# Fitting a minibinder to a DUF3298 protein

How can one small protein complement a surface that mixes oily side chains, aromatic rings and charges of both signs? That is the problem posed by this site on a DUF3298 domain-containing protein from Xanthomonadaceae.

Target sequence: MWLPGRGEMLTAERLVPSAEGWQVVARQVAEQLAASAQVRAIDGALSPQERKSLLDSALRMIDEGTGPDPANFAQFEPVPAPDGRIAALRFVFPPYQVGPYADGVQYAQVPAATLLPYVAGEYQALFVQ

The starting binder has 92 residues: NNLSKEEKKIYKDFAEKLYKIIKDVLEGKGPTLDEGLAEALKVYEDFVKKYPGFKNLAEGHKHTIEVAQKRKDPDLLILYHLELKRLIHYLN

Predicted complex (target, then binder):
Amino acid sequence: MWLPGRGEMLTAERLVPSAEGWQVVARQVAEQLAASAQVRAIDGALSPQERKSLLDSALRMIDEGTGPDPANFAQFEPVPAPDGRIAALRFVFPPYQVGPYADGVQYAQVPAATLLPYVAGEYQALFVQ
Amino acid sequence: NNLSKEEKKIYKDFAEKLYKIIKDVLEGKGPTLDEGLAEALKVYEDFVKKYPGFKNLAEGHKHTIEVAQKRKDPDLLILYHLELKRLIHYLN
């Protein structure tokens, strides 16, 4: 994420320097992506057994693509509050990380309140408090 | 996409060829994973050569096949063959 006011590229590791923080982020992201996969599995072109197979495979890809390693969350962007501070981070998942090409780029948001306990001190002022 | 009736038939035939290849790999009915993905890539290459106007619409298939060749991920193949079944359904 580019920080124009600081003239710097902010990486996931520098923003959240703790393993505990990434476990919290990964859990919330995986839950959002899983909910989306459940909705997409509702498809009249597929039998009930095929819908279950699609969902099971999608959930396994989500689990593999959202392990609590900051490398899995390298692409993110700010969701601004009206005052210009960060209200949430929107994580960006390219095709094949958490689903097939046809699902396109996928997204999940983590609110500032969830992130702040794990955000490095020098970056906490960027977020809504 | 606003495909004509003829364009839908052309694209559906392509998708059906891919579907059979990937399904046969997943069911263990002849081709190995490597053999099936090489055949699928050949089907893609022949298709865009014959129908250059479909290249942009079909490029996702090339990308999926190439990623599958590299990762050999069974969940990717399961998802892809079900996506092909969905595509065939909607190209009636």

All structures and binding effects here come from computation, not measurement. Replacements are made in the binder, and each design is compared with its parent, the best design so far.

## 1. What does Val67 to Leu do?

Predicted affinity falls. In the parent, this helix 3 valine packs against target Tyr96. Leucine is also nonpolar, but its extra length may fit poorly beside the ring.

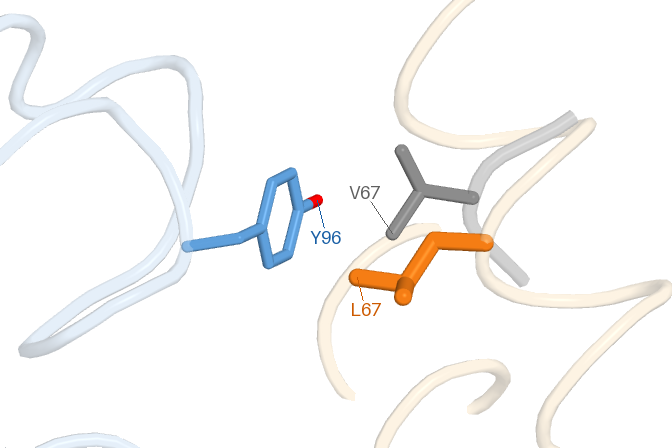
Val67 to Leu near target Tyr96, with the old side chain gray, the new one orange and target residues blue. Each close-up shows one of several predicted models, with close polar atoms joined by dashes; the text counts only contacts that most of the models share.

## 2. How does Arg71 to Ile fare?

It is predicted to impair binding severely. From helix 3, arginine hydrogen-bonds to the backbone of target Tyr96, which an isoleucine side chain cannot do. The variant has no reliable pose.

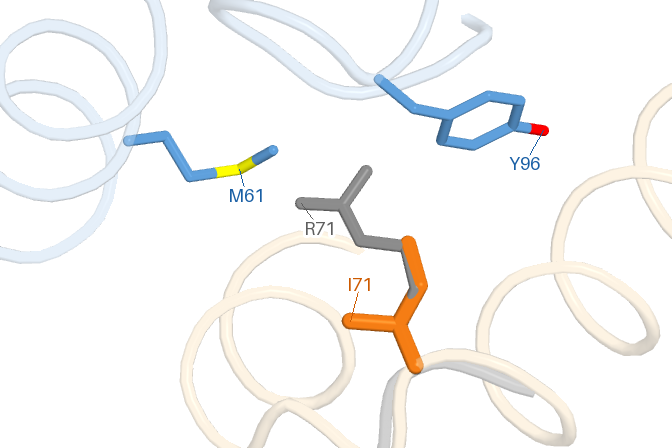
Arg71 to Ile, overlaid on the parent's pose, with target Met61 and Tyr96.

## 3. And Arg71 to Ser?

Predicted binding is weaker. Serine can donate a hydrogen bond but is probably too short to reach the backbone of target Tyr96. Together, the two replacements suggest a need for both length and polarity.

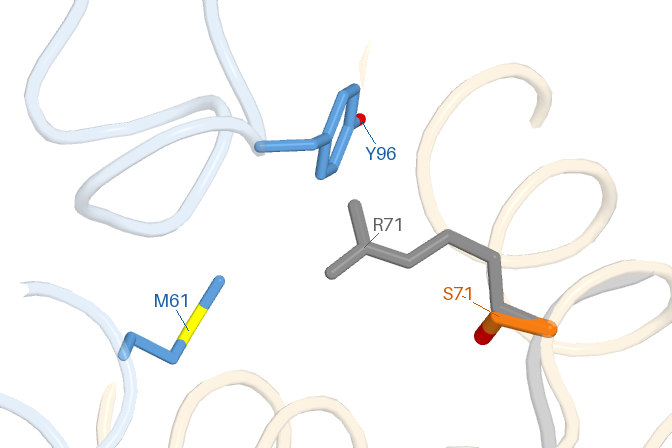
Arg71 to Ser, overlaid on the parent's pose, with target Met61 and Tyr96.

## 4. What follows from His89 to Arg?

Predicted affinity drops sharply. This helix 4 histidine rests on Ala45 in a target loop. A long, charged chain may suit that small nonpolar contact less than a compact ring, though the variant's placement is uncertain.

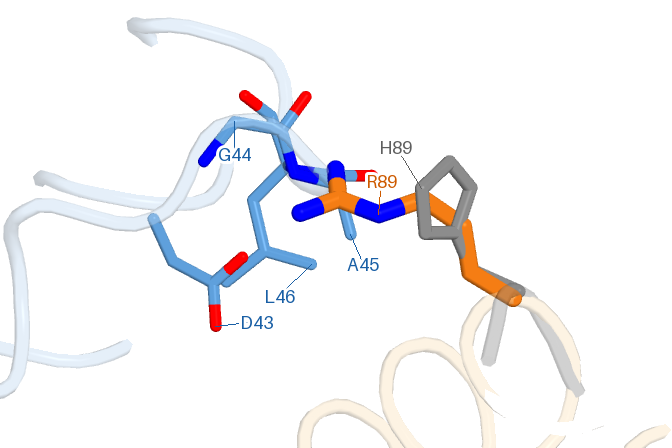
His89 to Arg, overlaid on the parent's pose, with target Asp43, Gly44, Ala45 and Leu46.

## 5. What happens with Arg86 to Asn?

Predicted binding is much weaker. This helix 4 arginine packs against target Asp43 and Leu46 and forms a salt bridge with the aspartate. Short, neutral asparagine lacks both the reach and the charge, a likely explanation.

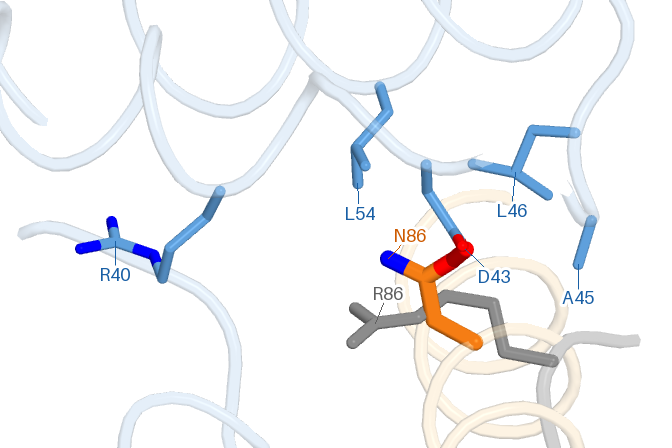
Arg86 to Asn near target Arg40, Asp43, Ala45, Leu46 and Leu54.

## 6. Does Leu82 to Ile matter?

Yes, predicted affinity falls. From helix 4, leucine lies against target Glu50, Ser53 and Leu54. Isoleucine is the same size but branches nearer the backbone, so it may cover this patch less well.

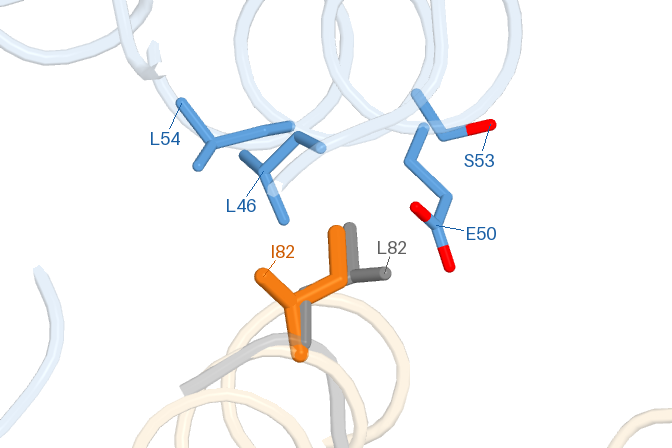
Leu82 to Ile beside target Leu46, Glu50, Ser53 and Leu54.

## 7. How do Leu76 to Gly, Glu83 to Asp and Arg86 to Lys act together?

These helix 4 replacements are predicted to impair binding. In the parent, Leu76 touches target Tyr96, Glu83 meets target Pro100 and Ala102, and Arg86 pairs with target Asp43. Charges are preserved, but every side chain shrinks. Lost packing is plausible, although no single replacement can be blamed.

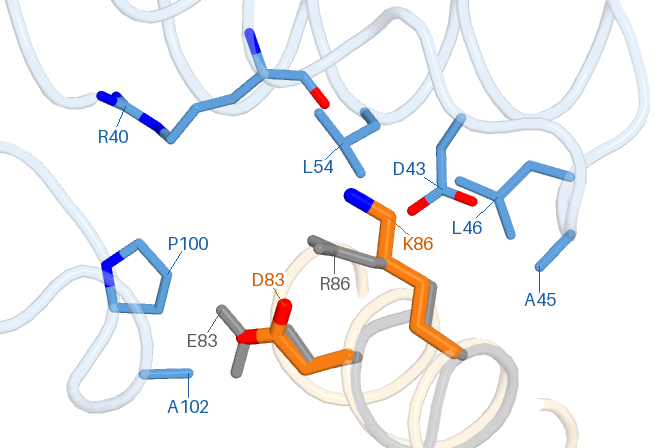
Arg86 to Lys and Glu83 to Asp, overlaid on the parent's pose, with target residues including Asp43, Leu46, Pro100 and Ala102.

## 8. What about Leu82 to Phe?

Predicted affinity rises. Phenylalanine keeps the contacts with target Glu50, Ser53 and Leu54 and adds Leu46, suggesting that a broad ring covers more of this patch. Binder Arg86 also gains a hydrogen bond to the backbone of target Arg40. This design becomes the parent.

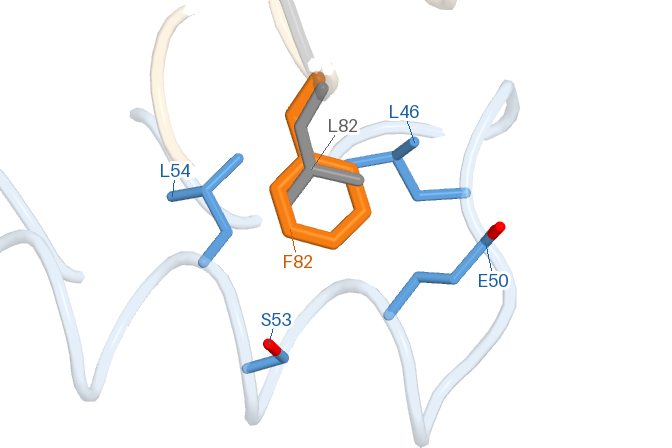
Leu82 to Phe beside target Leu46, Glu50, Ser53 and Leu54.

## 9. What comes of Lys12 to Arg?

Predicted binding is stronger, and the replacement is kept. Neither side chain at this helix 1 position touches the target consistently, so the contacts do not explain the gain.

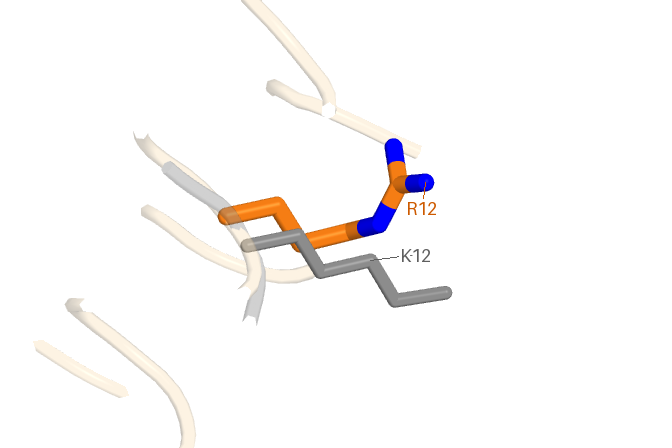
Lys12 to Arg, with no target residue close enough to draw.

## 10. How does Gly60 to Leu compare?

Predicted affinity is essentially unchanged. This helix 3 glycine only grazes target Tyr96 and Tyr101, whereas leucine packs against Tyr101. An added contact need not bring a net benefit, and glycine stays.

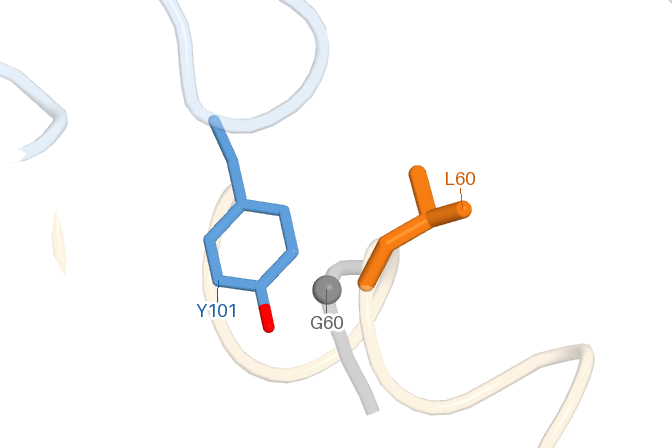
Gly60 to Leu beside target Tyr101.

## 11. What does Leu79 to Asn do?

It is predicted to impair binding greatly. This helix 4 leucine sits among target Leu54, Ser57, Ala58 and Pro100. Those mostly nonpolar neighbors would probably offer an amide little in exchange for the water it sheds.

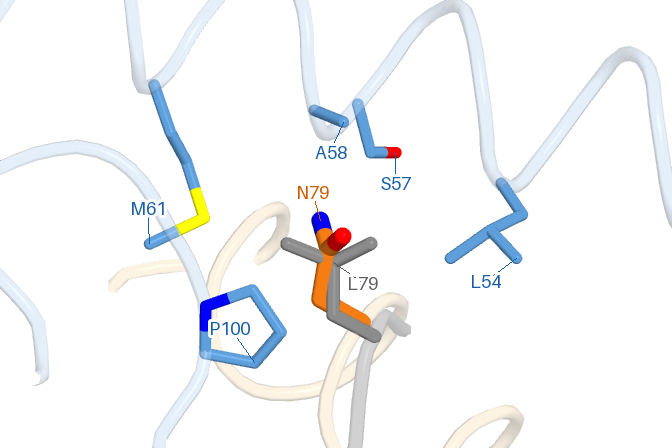
Leu79 to Asn among target Leu54, Ser57, Ala58, Met61 and Pro100.

## 12. And Leu79 to Gly?

Predicted affinity falls steeply. Glycine has no side chain to fill the same target patch and may also loosen the helix. With the asparagine result, this points to a need for nonpolar bulk.

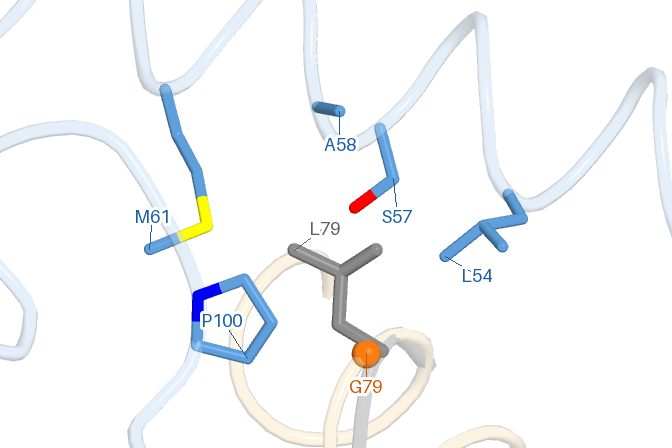
Leu79 to Gly among target Leu54, Ser57, Ala58, Met61 and Pro100.

## 13. What results from His63 to Glu, Phe82 to Leu and Arg86 to Ile?

Predicted binding is weaker. On helix 3, His63 packs against target Tyr101, which glutamate only brushes. Leu82 gives up target Leu46, while Ile86 keeps its packing but loses the salt bridge to target Asp43. Binder Leu79 picks up target Met61, apparently too little to compensate. Leucine at 82 has already fared worse than phenylalanine, but each replacement's share here is unknown.

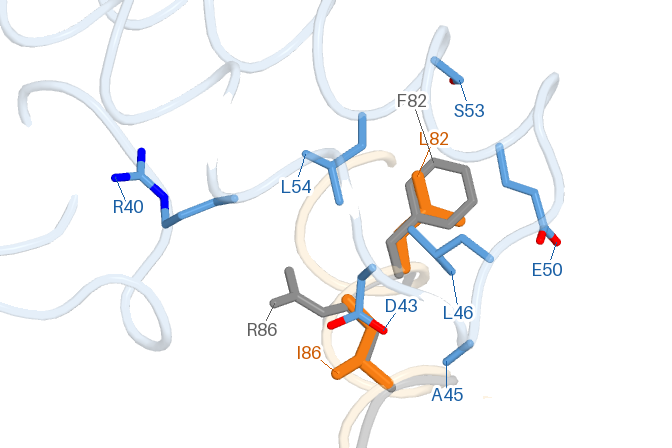
Phe82 to Leu and Arg86 to Ile, with target residues including Asp43, Leu46, Glu50 and Leu54.

## 14. How does Asp75 to Gln fare?

Predicted affinity drops heavily. This helix 4 aspartate hydrogen-bonds to target Ser57 and forms a salt bridge with target Arg60. Neutral glutamine would avoid repulsion from nearby target Glu64, but the charge pair seems to matter more.

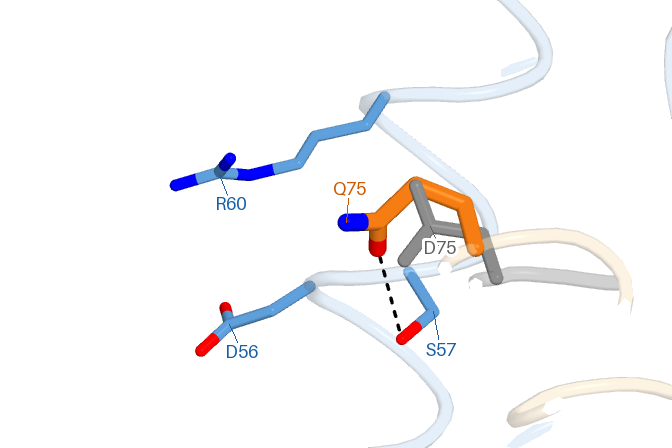
Asp75 to Gln near target Asp56, Ser57 and Arg60.

## 15. What happens with Asp73 to Asn?

It is predicted to improve binding and is carried forward. This loop aspartate lies near target Glu64 with no salt bridge to offset their like charges. Asparagine touches Glu64 lightly and probably relieves the repulsion. Binder Leu79 also gains contact with target Met61.

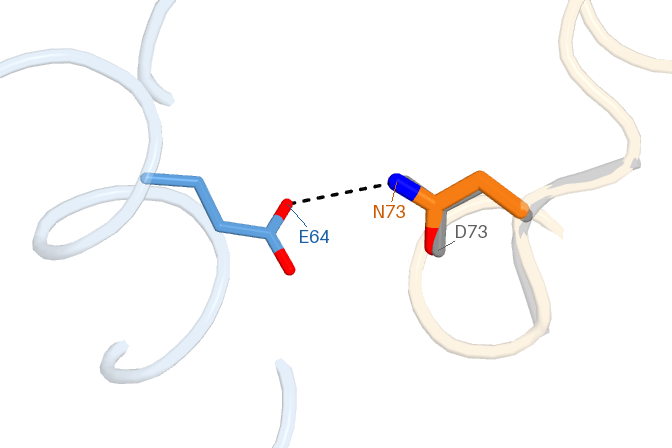
Asp73 to Asn beside target Glu64.

## 16. What follows from Thr64 to Leu?

Predicted binding is far weaker. In the parent, this helix 3 threonine has a backbone hydrogen bond with target Tyr96. Bulkier leucine may disturb that close approach, but no dependable pose shows how.

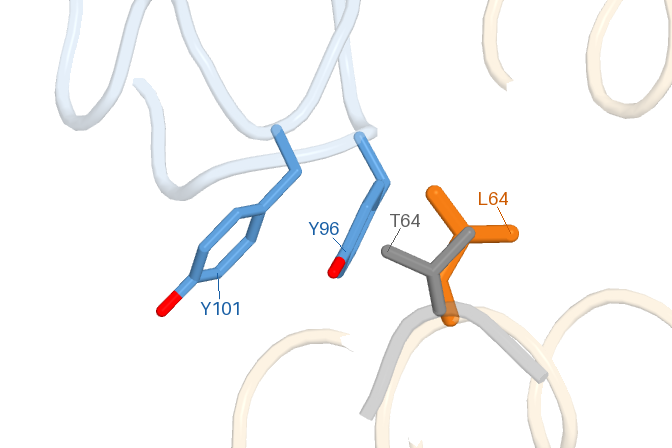
Thr64 to Leu near target Tyr96 and Tyr101.

## 17. How do His63 to Thr, Ala68 to Leu and Tyr80 to Phe act together?

Predicted affinity rises substantially, and all three are kept. Position 63 switches its packing from target Tyr101 to Tyr96, and binder Leu76 gains target Met61. Positions 68, in helix 3, and 80, in helix 4, make no lasting target contact before or after. Their more nonpolar side chains might help the binder's own packing, but no replacement can be credited alone.

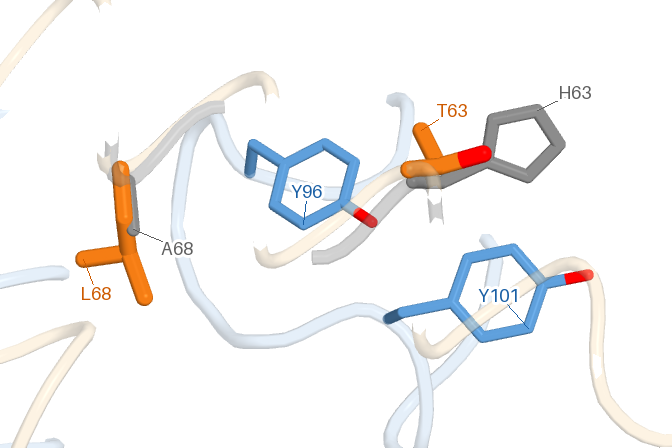
His63 to Thr and Ala68 to Leu, with target Tyr96 and Tyr101.

## 18. Does Tyr90 to Phe matter?

Predicted affinity holds about level. This helix 4 tyrosine hydrogen-bonds to target Asp43 and packs against Asp43 and Ala45. Phenylalanine lacks the hydroxyl and keeps no persistent contact, so these interactions may contribute little. Tyrosine stays.

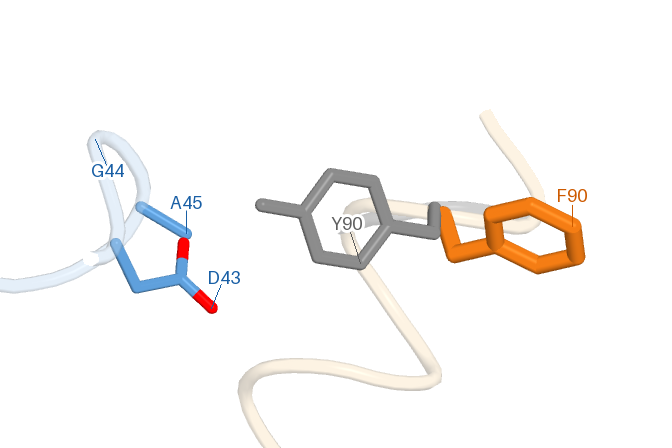
Tyr90 to Phe near target Asp43, Gly44 and Ala45.

## 19. What does Leu79 to Gly do in this parent?

Predicted binding is again much weaker. Leucine contacts target Leu54, Ser57, Ala58, Met61 and Pro100, while glycine merely skims Leu54 and Pro100. Binder Asp75 gains a backbone hydrogen bond with target Ser57 and contact with Met61, but these apparently cannot replace the lost packing.

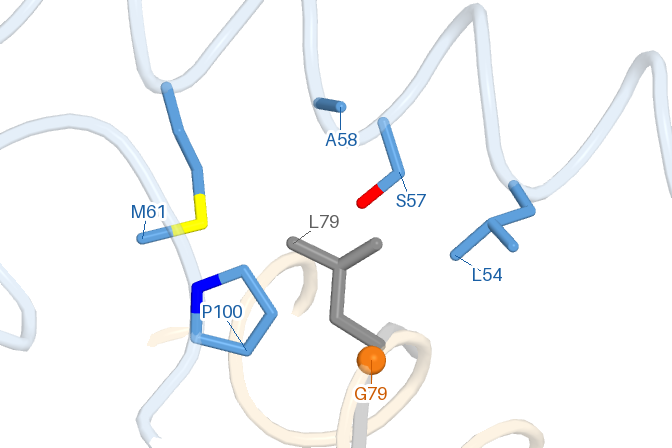
Leu79 to Gly among target Leu54, Ser57, Ala58, Met61 and Pro100.

## What does this target want from a binder?

Design 17 is the best overall, with a confidently modelled interface and far stronger predicted binding than the start. It carries Lys12 to Arg, His63 to Thr, Ala68 to Leu, Asp73 to Asn, Tyr80 to Phe and Leu82 to Phe.

Its sequence is: NNLSKEEKKIYRDFAEKLYKIIKDVLEGKGPTLDEGLAEALKVYEDFVKKYPGFKNLAEGHKTTIEVLQKRKNPDLLILFHFELKRLIHYLN

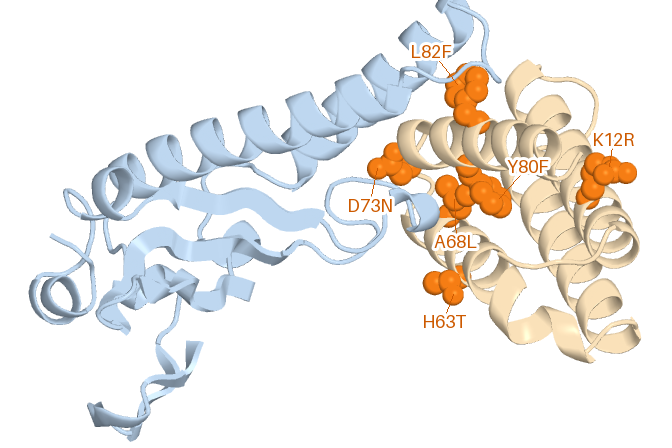
The final complex, with the target pale blue, the binder pale orange and side chains that differ from the start as orange spheres.

On helix 4, the predictions favor nonpolar bulk: Leu79 amid target Leu54, Ala58, Met61 and Pro100, and an aromatic Phe82 reaching target Leu46. They favor opposite charges nearby, with Asp75 facing target Arg60 and Arg86 facing target Asp43, and a compact His89 on target Ala45. In the loop, neutral Asn73 suits target Glu64, forming a hydrogen bond in the final model.

Around target Tyr96, they favor modestly sized Thr64 and Val67 and a long hydrogen-bond donor, Arg71. Thr63 packs there too, though its individual contribution is untested.

The predictions argue against emptying position 79 or making it polar, neutralizing the salt bridges at 75 and 86, enlarging 64 or 67 to leucine, shortening 71, putting arginine at 89, and leaving an unpaired acid beside target Glu64.